Side-chain substitutions in a minibinder against ProX

The target is the prolyl-tRNA editing protein ProX from Photobacterium leiognathi.

Target sequence: MNEVFQLLEQLNITYQRYDHPASVSCEDSAKYLPDNLPGLQLRHLFLRDRKKKQFFLFAYNAERKVCLKKLGIMLGVKGLTMASMEDMKSMLHVESGAVSLLAMMNDTEHKVTAVLDKELQTASHFCGVPNSLTSMLIIANEDWMRFFKHIGCEPVFVDAPPRETERVPGTPRRRTMTETEKEEMTKYSHILS

Starting minibinder: MSLAGMSEKEFIRNAMAGAQGGPPDVEDLEPTEEAIESMRKYARENPERAKQLIEEIKKKYFQ

Predicted complex (target, then binder):
């Protein structure tokens, strides 16, 4: 039993568990979940300032688009940017794809600020990932607050600024690749390898 | 450099967002060179996960 489940059981926190194949993105996970989920699905971003003095785990409703530049201004942070993969492993002890507010239990030195969009403050339930690529938990708001209190995490609630109208209206770049684009995408595979 | 209509930096940024658990809403953040290099190192050390991240980017942006 992993440490997340052990802590939830120690605190008598109940949850609804939904399982899905590994490597499922937020969009793909909806195919394996009921249409009427009893809680908010979230996106998480592990962020920092340019000088690596402040780290933030930002959580918000997965259906929203947030202006992260304005978020940085609200937090008083110069040069808000994504934290590195090394920071994620060292500070949150999570594998790629398993980042969630539950990982705050691993921030024993309290170096990470949990920043929650205000919608989470009034939501009845919202999701957490139990350090797993194949499971999602739905936990009640009051149990989230008990979890945070127990681990010494004091969440900051923000009115996350909406992203302005998309610069290119419409859907993301979901289109058929040209032959040139297919050839260039092979280069992307090598860049990451 | 721009590859398949997506700069190398934009591609790395999308891979970093995917590694954190979802399709990116991170177009307005610029990753640092340190974070880019950290992602490259991660991908070299975790080739199967890197392949998954690339496939997720393809699904998100190309059909």
């Amino acid at each position: 039993m992993n440490e997340v489940f052990q802590l939830l059981e120690q605190l008598n926190i109940t949850y609804q568990r939904y399982d899905h194949p590994a490597s499922v993105s937020c969009e793909d996970s909806a195919k394996y979940l009921p249409d009427n989920l009893p809680g908010l699905q979230l996106r998480h971003l592990f962020l920092r300032d340019r000088k690596k003095k402040q780290f933030f785990l930002f959580a918000y409703n997965a259906e929203r688009k947030v202006c992260l530049k304005k978020l940085g201004i609200m937090l008083g942070v110069k040069g808000l940017t994504m934290a590195s993969m090394e920071d994620m492993k060292s500070m949150l002890h999570v594998e790629s794809g398993a980042v969630s507010l539950l990982a705050m239990m691993n921030d024993t030195e309290h170096k990470v600020t949990a920043v929650l969009d205000k919608e989470l403050q009034t939501a009845s339930h919202f999701c957490g990932v139990p350090n797993s690529l194949t499971s999602m938990l739905i936990i009640a708001n009051e149990d989230w607050m008990r979890f945070f209190k127990h681990i010494g995490c004091e969440p900051v609630f923000v009115d996350a600024p909406p992203r302005e109208t998309e610069r290119v209206p419409g859907t993301p770049r979901r289109r058929t690749m040209t032959e040139t684009e297919k050839e260039e995408m092979t280069k992307y595979s090598h860049i990451l390898s | 450099m721009s590859l398949a209509g997506m700069s190398e930096k934009e591609f790395i940024r999308n891979a970093m967002a995917g590694a954190q658990g979802g399709p990116p809403d991170v177009e307005d953040l610029e990753p640092t060179e340190e974070a880019i290099e950290s992602m490259r190192k991660y991908a070299r050390e975790n080739p199967e996960r890197a392949k998954q991240l690339i496939e997720e980017i393809k699904k998100k942006y190309f059909q």

All structures and binding outcomes described here are predicted by computation, and none comes from an experiment.

The first trial, Ala43Leu in the binder's second helix, is computed to be favorable. Alanine already rests against the target's Leu192, and leucine keeps that partner, probably covering its hydrophobic surface more fully. Elsewhere, binder Glu34 gains a hydrogen bond to target Ser84, while several contacts near the binder's N-terminus disappear. Leu43 is carried forward.

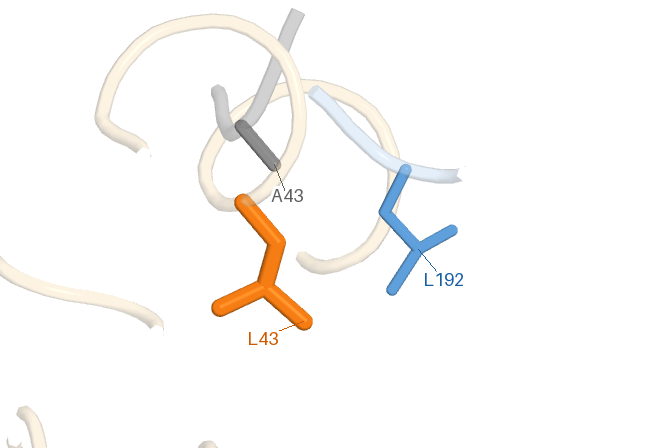
Ala43Leu beside target Leu192, with the old side chain in gray, the new one in orange and the target in blue. Dashes in these pictures mark polar contacts in a single prediction; some don't hold up in repeat predictions, and the text doesn't count them.

Gly5Asn + Glu8Lys + Ala35Gln is expected to give a weaker binder. Neither Asn5 nor Lys8 makes a lasting contact. In the second helix, Ala35 lies against target Ser84, whereas Gln35 hydrogen-bonds to target Thr81 and the Met82 backbone. The binder shifts, and its Leu29 and Glu30 lose their hold on Thr81. The new bonds may come at the expense of the existing fit, though no substitution is isolated.

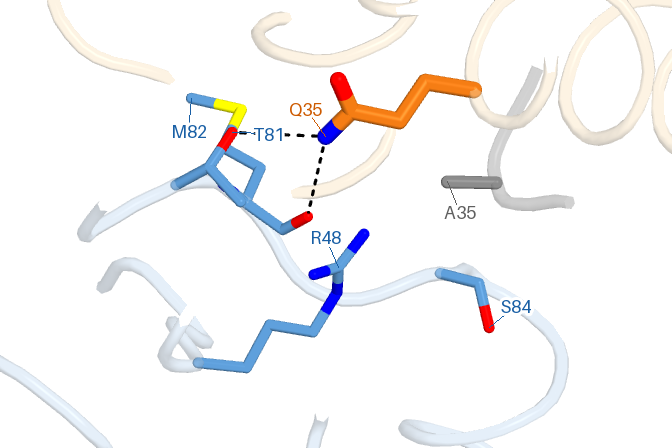
Ala35Gln with target Arg48, Thr81, Met82 and Ser84.

On its own, Ala35Lys is computed to be strongly unfavorable. The complex can no longer be placed reliably, so the contacts of lysine are unknown. Together with the glutamine result, this suggests that the space beside target Ser84 suits a small side chain better than a long, polar one.

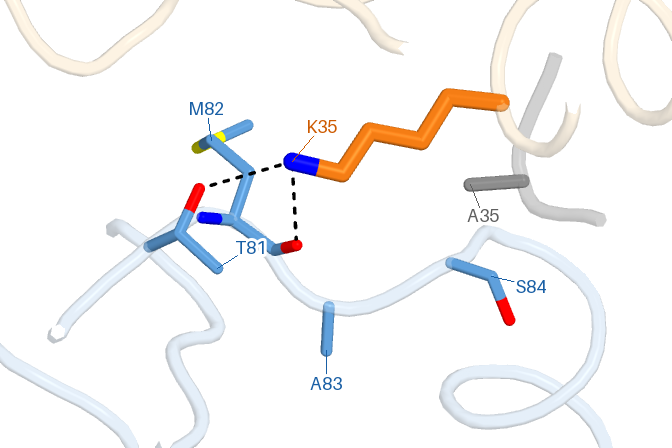
Ala35Lys with target Thr81, Met82, Ala83 and Ser84.

With Ser38Ala, the design is expected to be a much weaker binder. Ser38, also in the second helix, hydrogen-bonds to the target backbone at Met85 and Glu86. Alanine has no hydroxyl and only grazes target Ser84, and binder Glu34 loses its bond to that residue. A methyl group apparently offers too little to replace what serine provides.

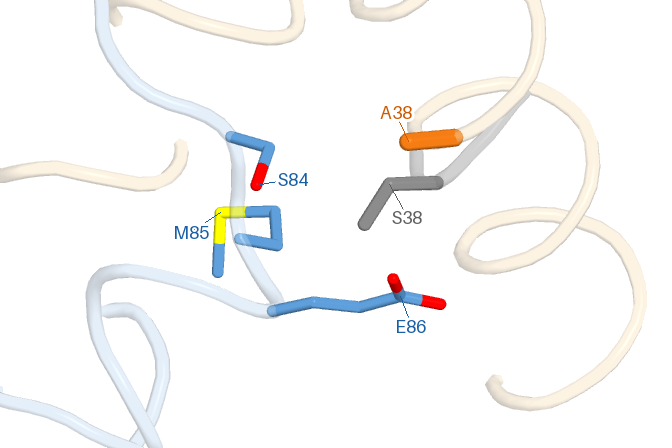
Ser38Ala with target Ser84, Met85 and Glu86.

The combination Ala17Val + Glu30Asp + Met39Gln is computed to be highly unfavorable, and no dependable binding arrangement emerges. Beforehand, Ala17 brushes target Leu45 and Met82, the Glu30 backbone bonds to target Thr81, and Met39 lies against target Met85. Putting a polar amide into that methionine pairing is a plausible cost, but the three effects cannot be separated.

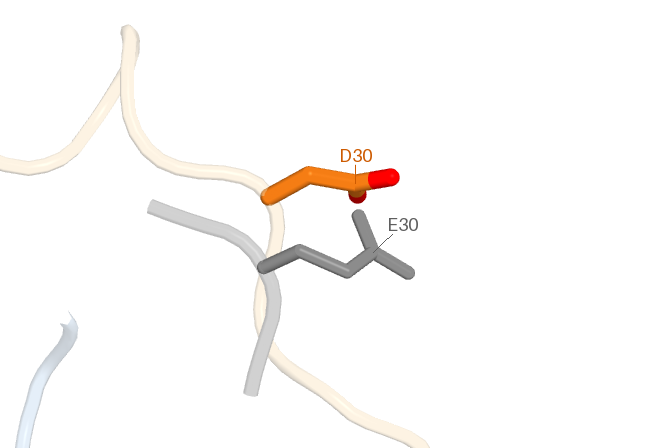
Glu30Asp, with no target residue near enough to be drawn.

A much weaker binder is also expected from Leu3Val + Glu8Met + Glu27Gln. In the best design so far, Leu3 touches target Met185, Glu8 has no stable partner, and loop residue Glu27 forms a salt bridge with target Arg163. Neutral glutamine cannot preserve that charge pair, which may contribute, but the new complex is too uncertain to show what changes.

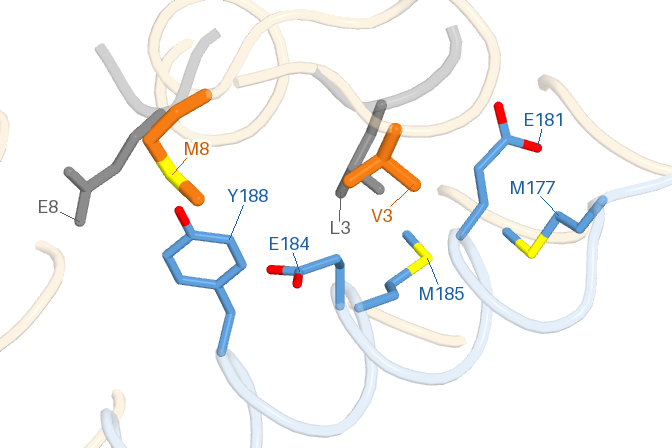
Leu3Val + Glu8Met with target Met177, Glu181, Glu184, Met185 and Tyr188.

Leu29Glu is computed to be very unfavorable and leaves the binder without a well-defined position. Leu29 lies in the long loop between the first two helices, nestled against target Leu68 and Thr81. Glutamate would bring a charge onto this largely nonpolar patch, and the cost of stripping away its water probably goes unpaid.

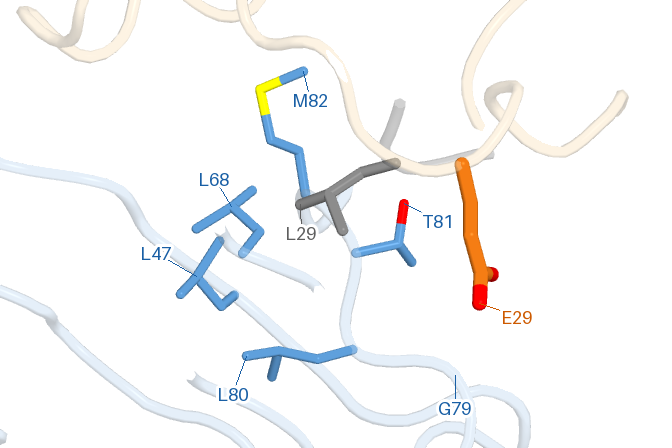
Leu29Glu with target Leu47, Leu68, Gly79, Leu80, Thr81 and Met82.

The next trial, Ala19Gln + Leu29Val + Ile57Ser, is expected to yield a far weaker binder, again without a trustworthy placement. Ala19, at the end of the first helix, sits against target Met85 while its backbone bonds to target Ser96 and Gly97, so glutamine may crowd a close approach. Valine may fall short of the patch that Leu29 covers, and Ile57 has no persistent target contact to lose. The individual costs are unknown.

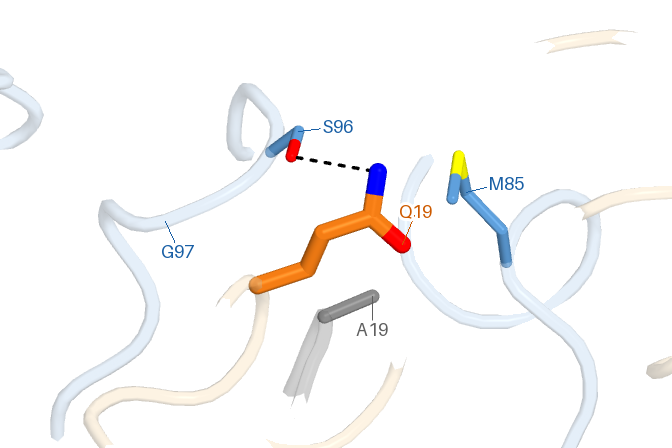
Ala19Gln with target Met85, Ser96 and Gly97.

Pro23Phe, in the long loop, is computed to be strongly favorable. Proline lies against target Arg43 and Leu45. Phenylalanine instead contacts target Val24 and Ser25 and forms a backbone-to-backbone hydrogen bond with Val24. Binder Gly22 gains a similar bond with target Cys26, although Ala19 loses its bond to target Ser96. Replacing proline supplies a backbone NH and frees the loop, so the gain probably reflects backbone pairing as well as the aromatic ring. The best design so far now carries Phe23 and Leu43.

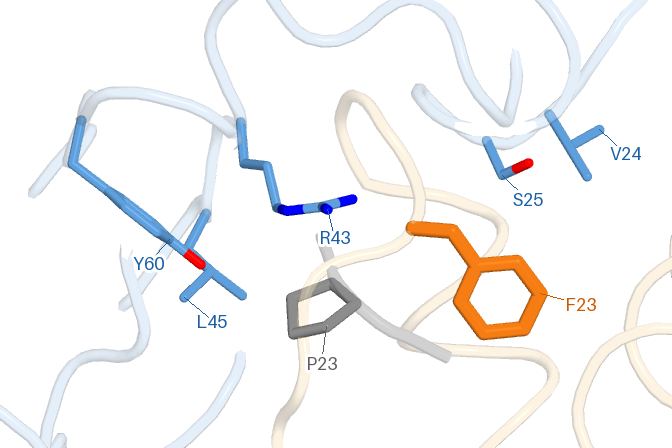
Pro23Phe with target Val24, Ser25, Arg43, Leu45 and Tyr60.

Ala4Asn is computed to be essentially neutral. Near the binder's N-terminus, alanine only skims target Thr180, Glu181 and Glu184, and asparagine finds no steady partner. Little seems to be at stake, and the substitution is not kept at this step.

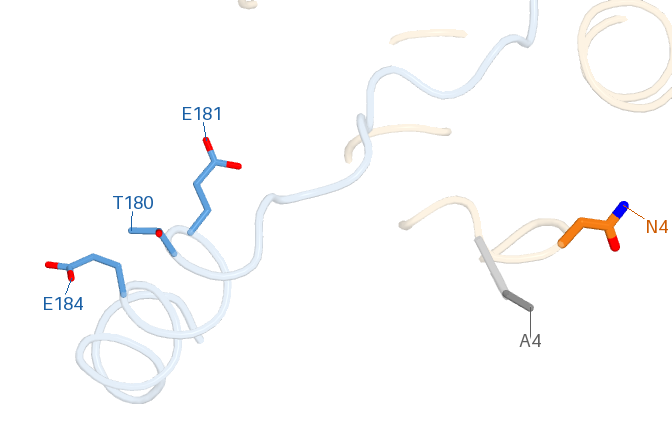
Ala4Asn with target Thr180, Glu181 and Glu184.

Leu3Asn + Ala4Asn + Glu56Ala is expected to make a stronger binder. Asn3 gives up leucine's contacts with target Glu184 and Tyr188, while the Asn4 backbone bonds to target Arg175. In the third helix, Glu56 touches target Val24 and bonds to Ser25, but also lies near the negatively charged target Asp28. Alanine keeps the Val24 contact, and binder Leu53 joins it there. Relief of charge repulsion is a reasonable explanation, although Glu56Ala is not tested alone. All three substitutions enter the best design so far.

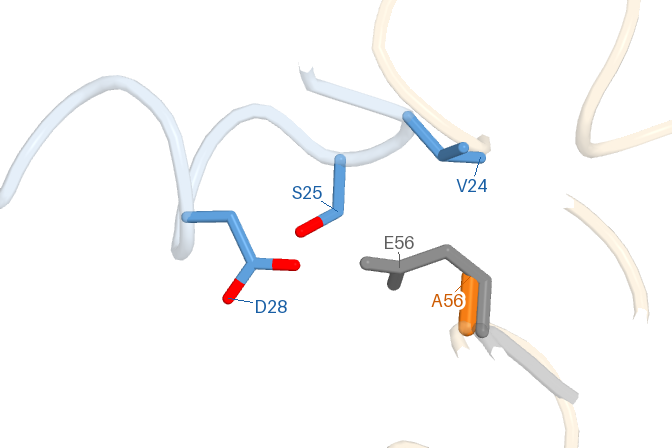
Glu56Ala with target Val24, Ser25 and Asp28.

For Phe11Tyr + Glu27Gly + Ile57Leu, the computed effect is heavily unfavorable. In the first helix, Tyr11 keeps phenylalanine's contact with target Tyr188 but loses Met185, which Leu57 now meets. Gly27 forfeits the salt bridge to target Arg163, and binder Gly21 and Gly22 lose their backbone bonds to target His44 and Cys26. A loosened loop could account for this, but Glu27 has been replaced only alongside other residues.

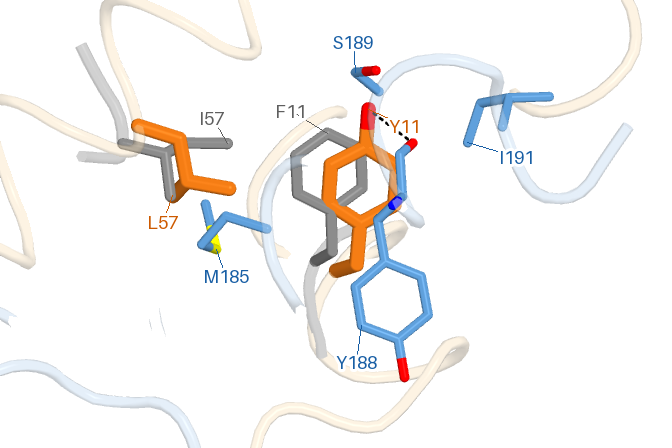
Phe11Tyr + Ile57Leu with target Met185, Tyr188, Ser189 and Ile191.

Phe11Met leaves predicted binding about the same. Methionine lies against target Met185 and Tyr188 just as phenylalanine does, suggesting that hydrophobic bulk matters more here than an aromatic ring. Phe11 stays.

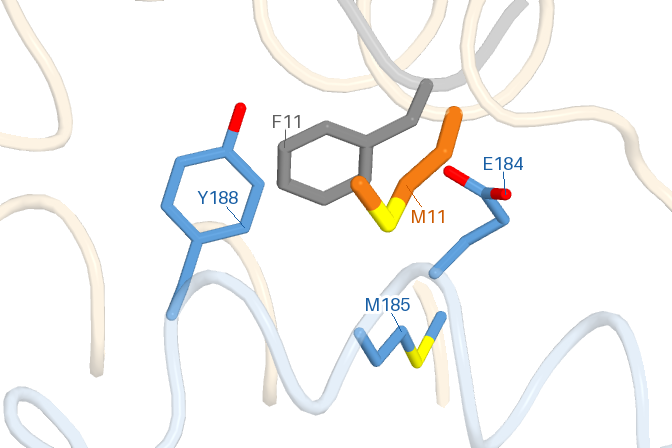
Phe11Met with target Glu184, Met185 and Tyr188.

Lys60Tyr, near the end of the third helix, is computed to be unfavorable. Lysine has only a glancing contact with target Arg174, while tyrosine settles against target Glu27. Meanwhile, binder Thr32, Leu53 and Gln63 lose packing against target Arg50, Val24 and Arg175, respectively. The new contact may not compensate for these scattered losses.

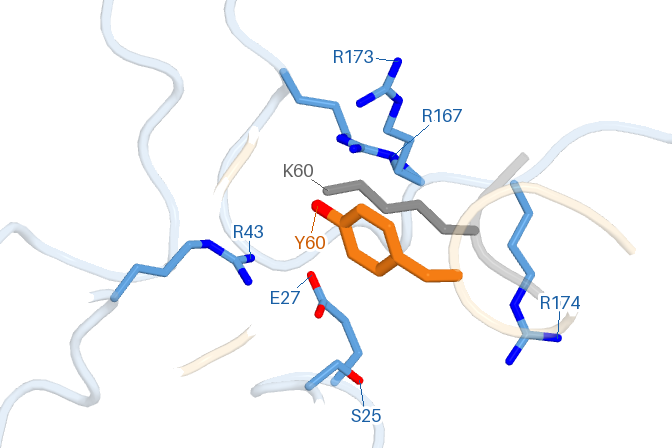
Lys60Tyr with target Ser25, Glu27, Arg43, Arg167, Arg173 and Arg174.

The neighboring substitution Tyr61Gln is expected to give a weaker binder. Tyrosine only brushes target Arg174 and Arg175, and glutamine makes no lasting contact. Farther away, binder Ala19 leaves target Met85, and binder Asp25 loses its salt bridge to target Lys65. The local contacts do not explain the outcome, though the ring may help support the binder's own structure.

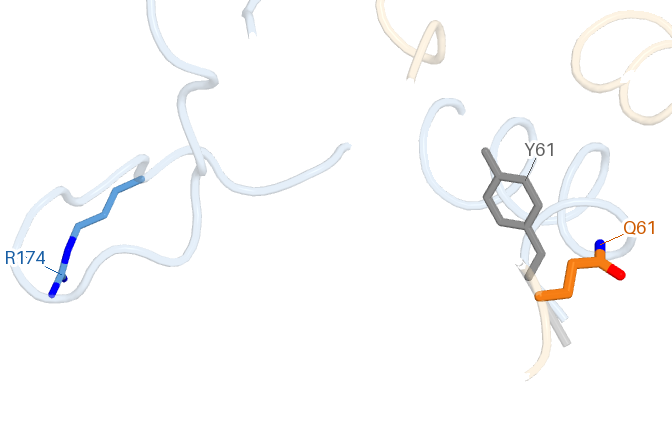
Tyr61Gln with target Arg174.

At the C-terminus, Gln63Ala is computed to make little difference. Glutamine lies along target Arg174 and Arg175 and pairs with the Arg175 backbone, and alanine retains none of this. Such contacts at a chain end seem dispensable, but the substitution brings no gain and is set aside.

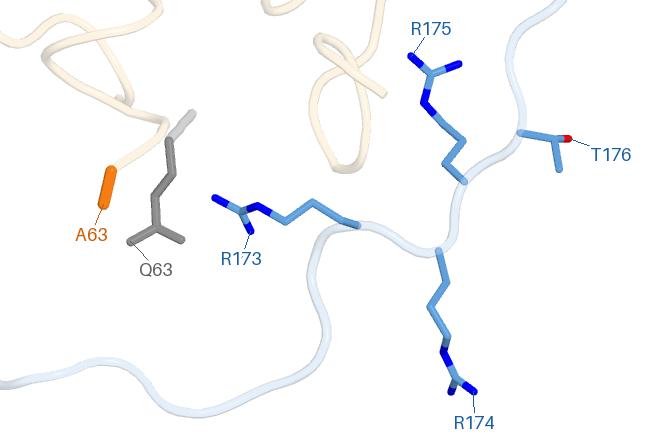
Gln63Ala with target Arg173, Arg174, Arg175 and Thr176.

With Ser38Val, the design is expected to bind about as well as before. Serine's hydrogen bond to the target's Glu86 backbone gives way to packing against target Ser84, Met85 and Glu86. Valine thus appears to replace the hydroxyl's contribution with nonpolar contact, which the smaller alanine did not do in an earlier design. Ser38 is retained.

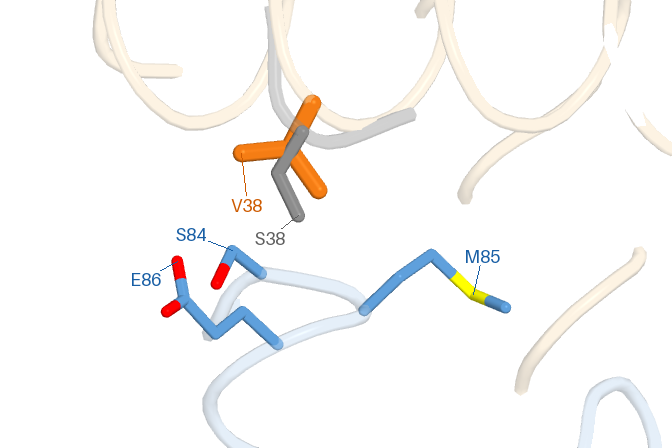
Ser38Val with target Ser84, Met85 and Glu86.

Lys60Asp is computed to be unfavorable. Aspartate trades lysine's slight contact with target Arg174 for a salt bridge to target Arg173, but binder Phe62 leaves target Glu181 and Gln63 lets go of target Arg175. Since Gln63Ala is tolerated, the last loss is unlikely to be the whole cause. Both replacements of Lys60 add a contact yet weaken predicted binding, for reasons the contacts leave unclear.

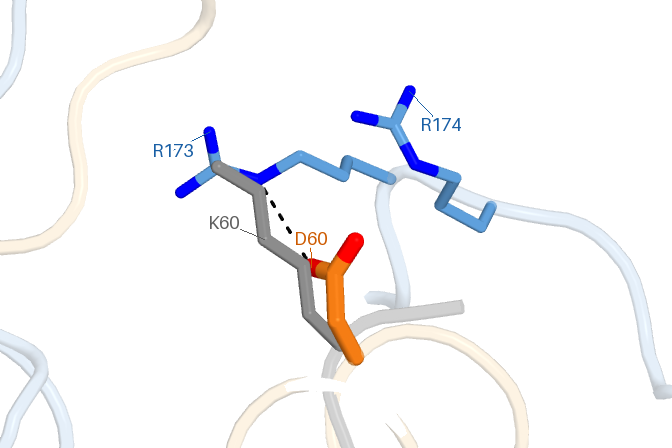
Lys60Asp with target Arg173 and Arg174.

The best design overall carries Leu3Asn + Ala4Asn + Pro23Phe + Ala43Leu + Glu56Ala. It is expected to be a much stronger binder than the starting design, and its interface is modelled with confidence.

Final minibinder: MSNNGMSEKEFIRNAMAGAQGGFPDVEDLEPTEEAIESMRKYLRENPERAKQLIEAIKKKYFQ

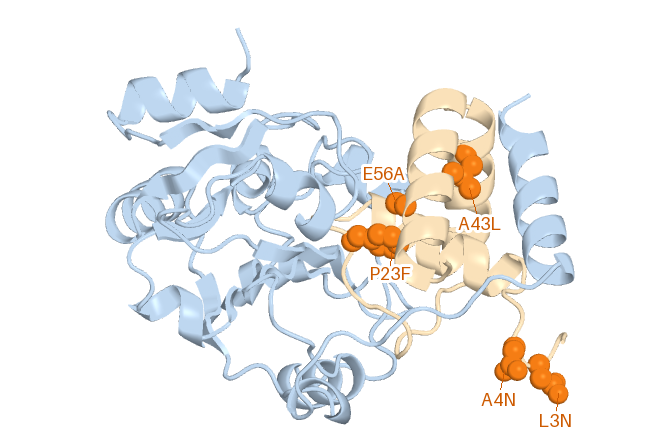
The final complex, with the target in pale blue, the binder in pale orange and the side chains that differ from the start as orange spheres.

The predictions favor a binder whose long loop carries much of the interface. Its backbone at positions 21 and 22 pairs with target His44 and Cys26, phenylalanine at 23 lies on target Val24 and Ser25, and leucine at 29 covers target Leu68. Acidic side chains at 25 and 27 meet the target's basic patch of Lys65 and Arg163, although their value is not isolated.

In the helices, the predictions favor phenylalanine or methionine at 11 against target Met185 and Tyr188, alanine at 35 beside target Ser84, and serine or valine at 38. Leucine is preferred to alanine at 43, though its contact with target Leu192 does not persist in the final model. On evidence from combined substitutions only, they also favor alanine at 19 and methionine at 39 against target Met85, and a small neutral residue at 56 near target Asp28.

The changes they discourage are a negative charge at 29, long side chains at 35, alanine at 38, and the tested replacements of Lys60 and Tyr61. Against this target, a new hydrogen bond or salt bridge does not by itself improve predicted binding, particularly when existing contacts are lost along the way.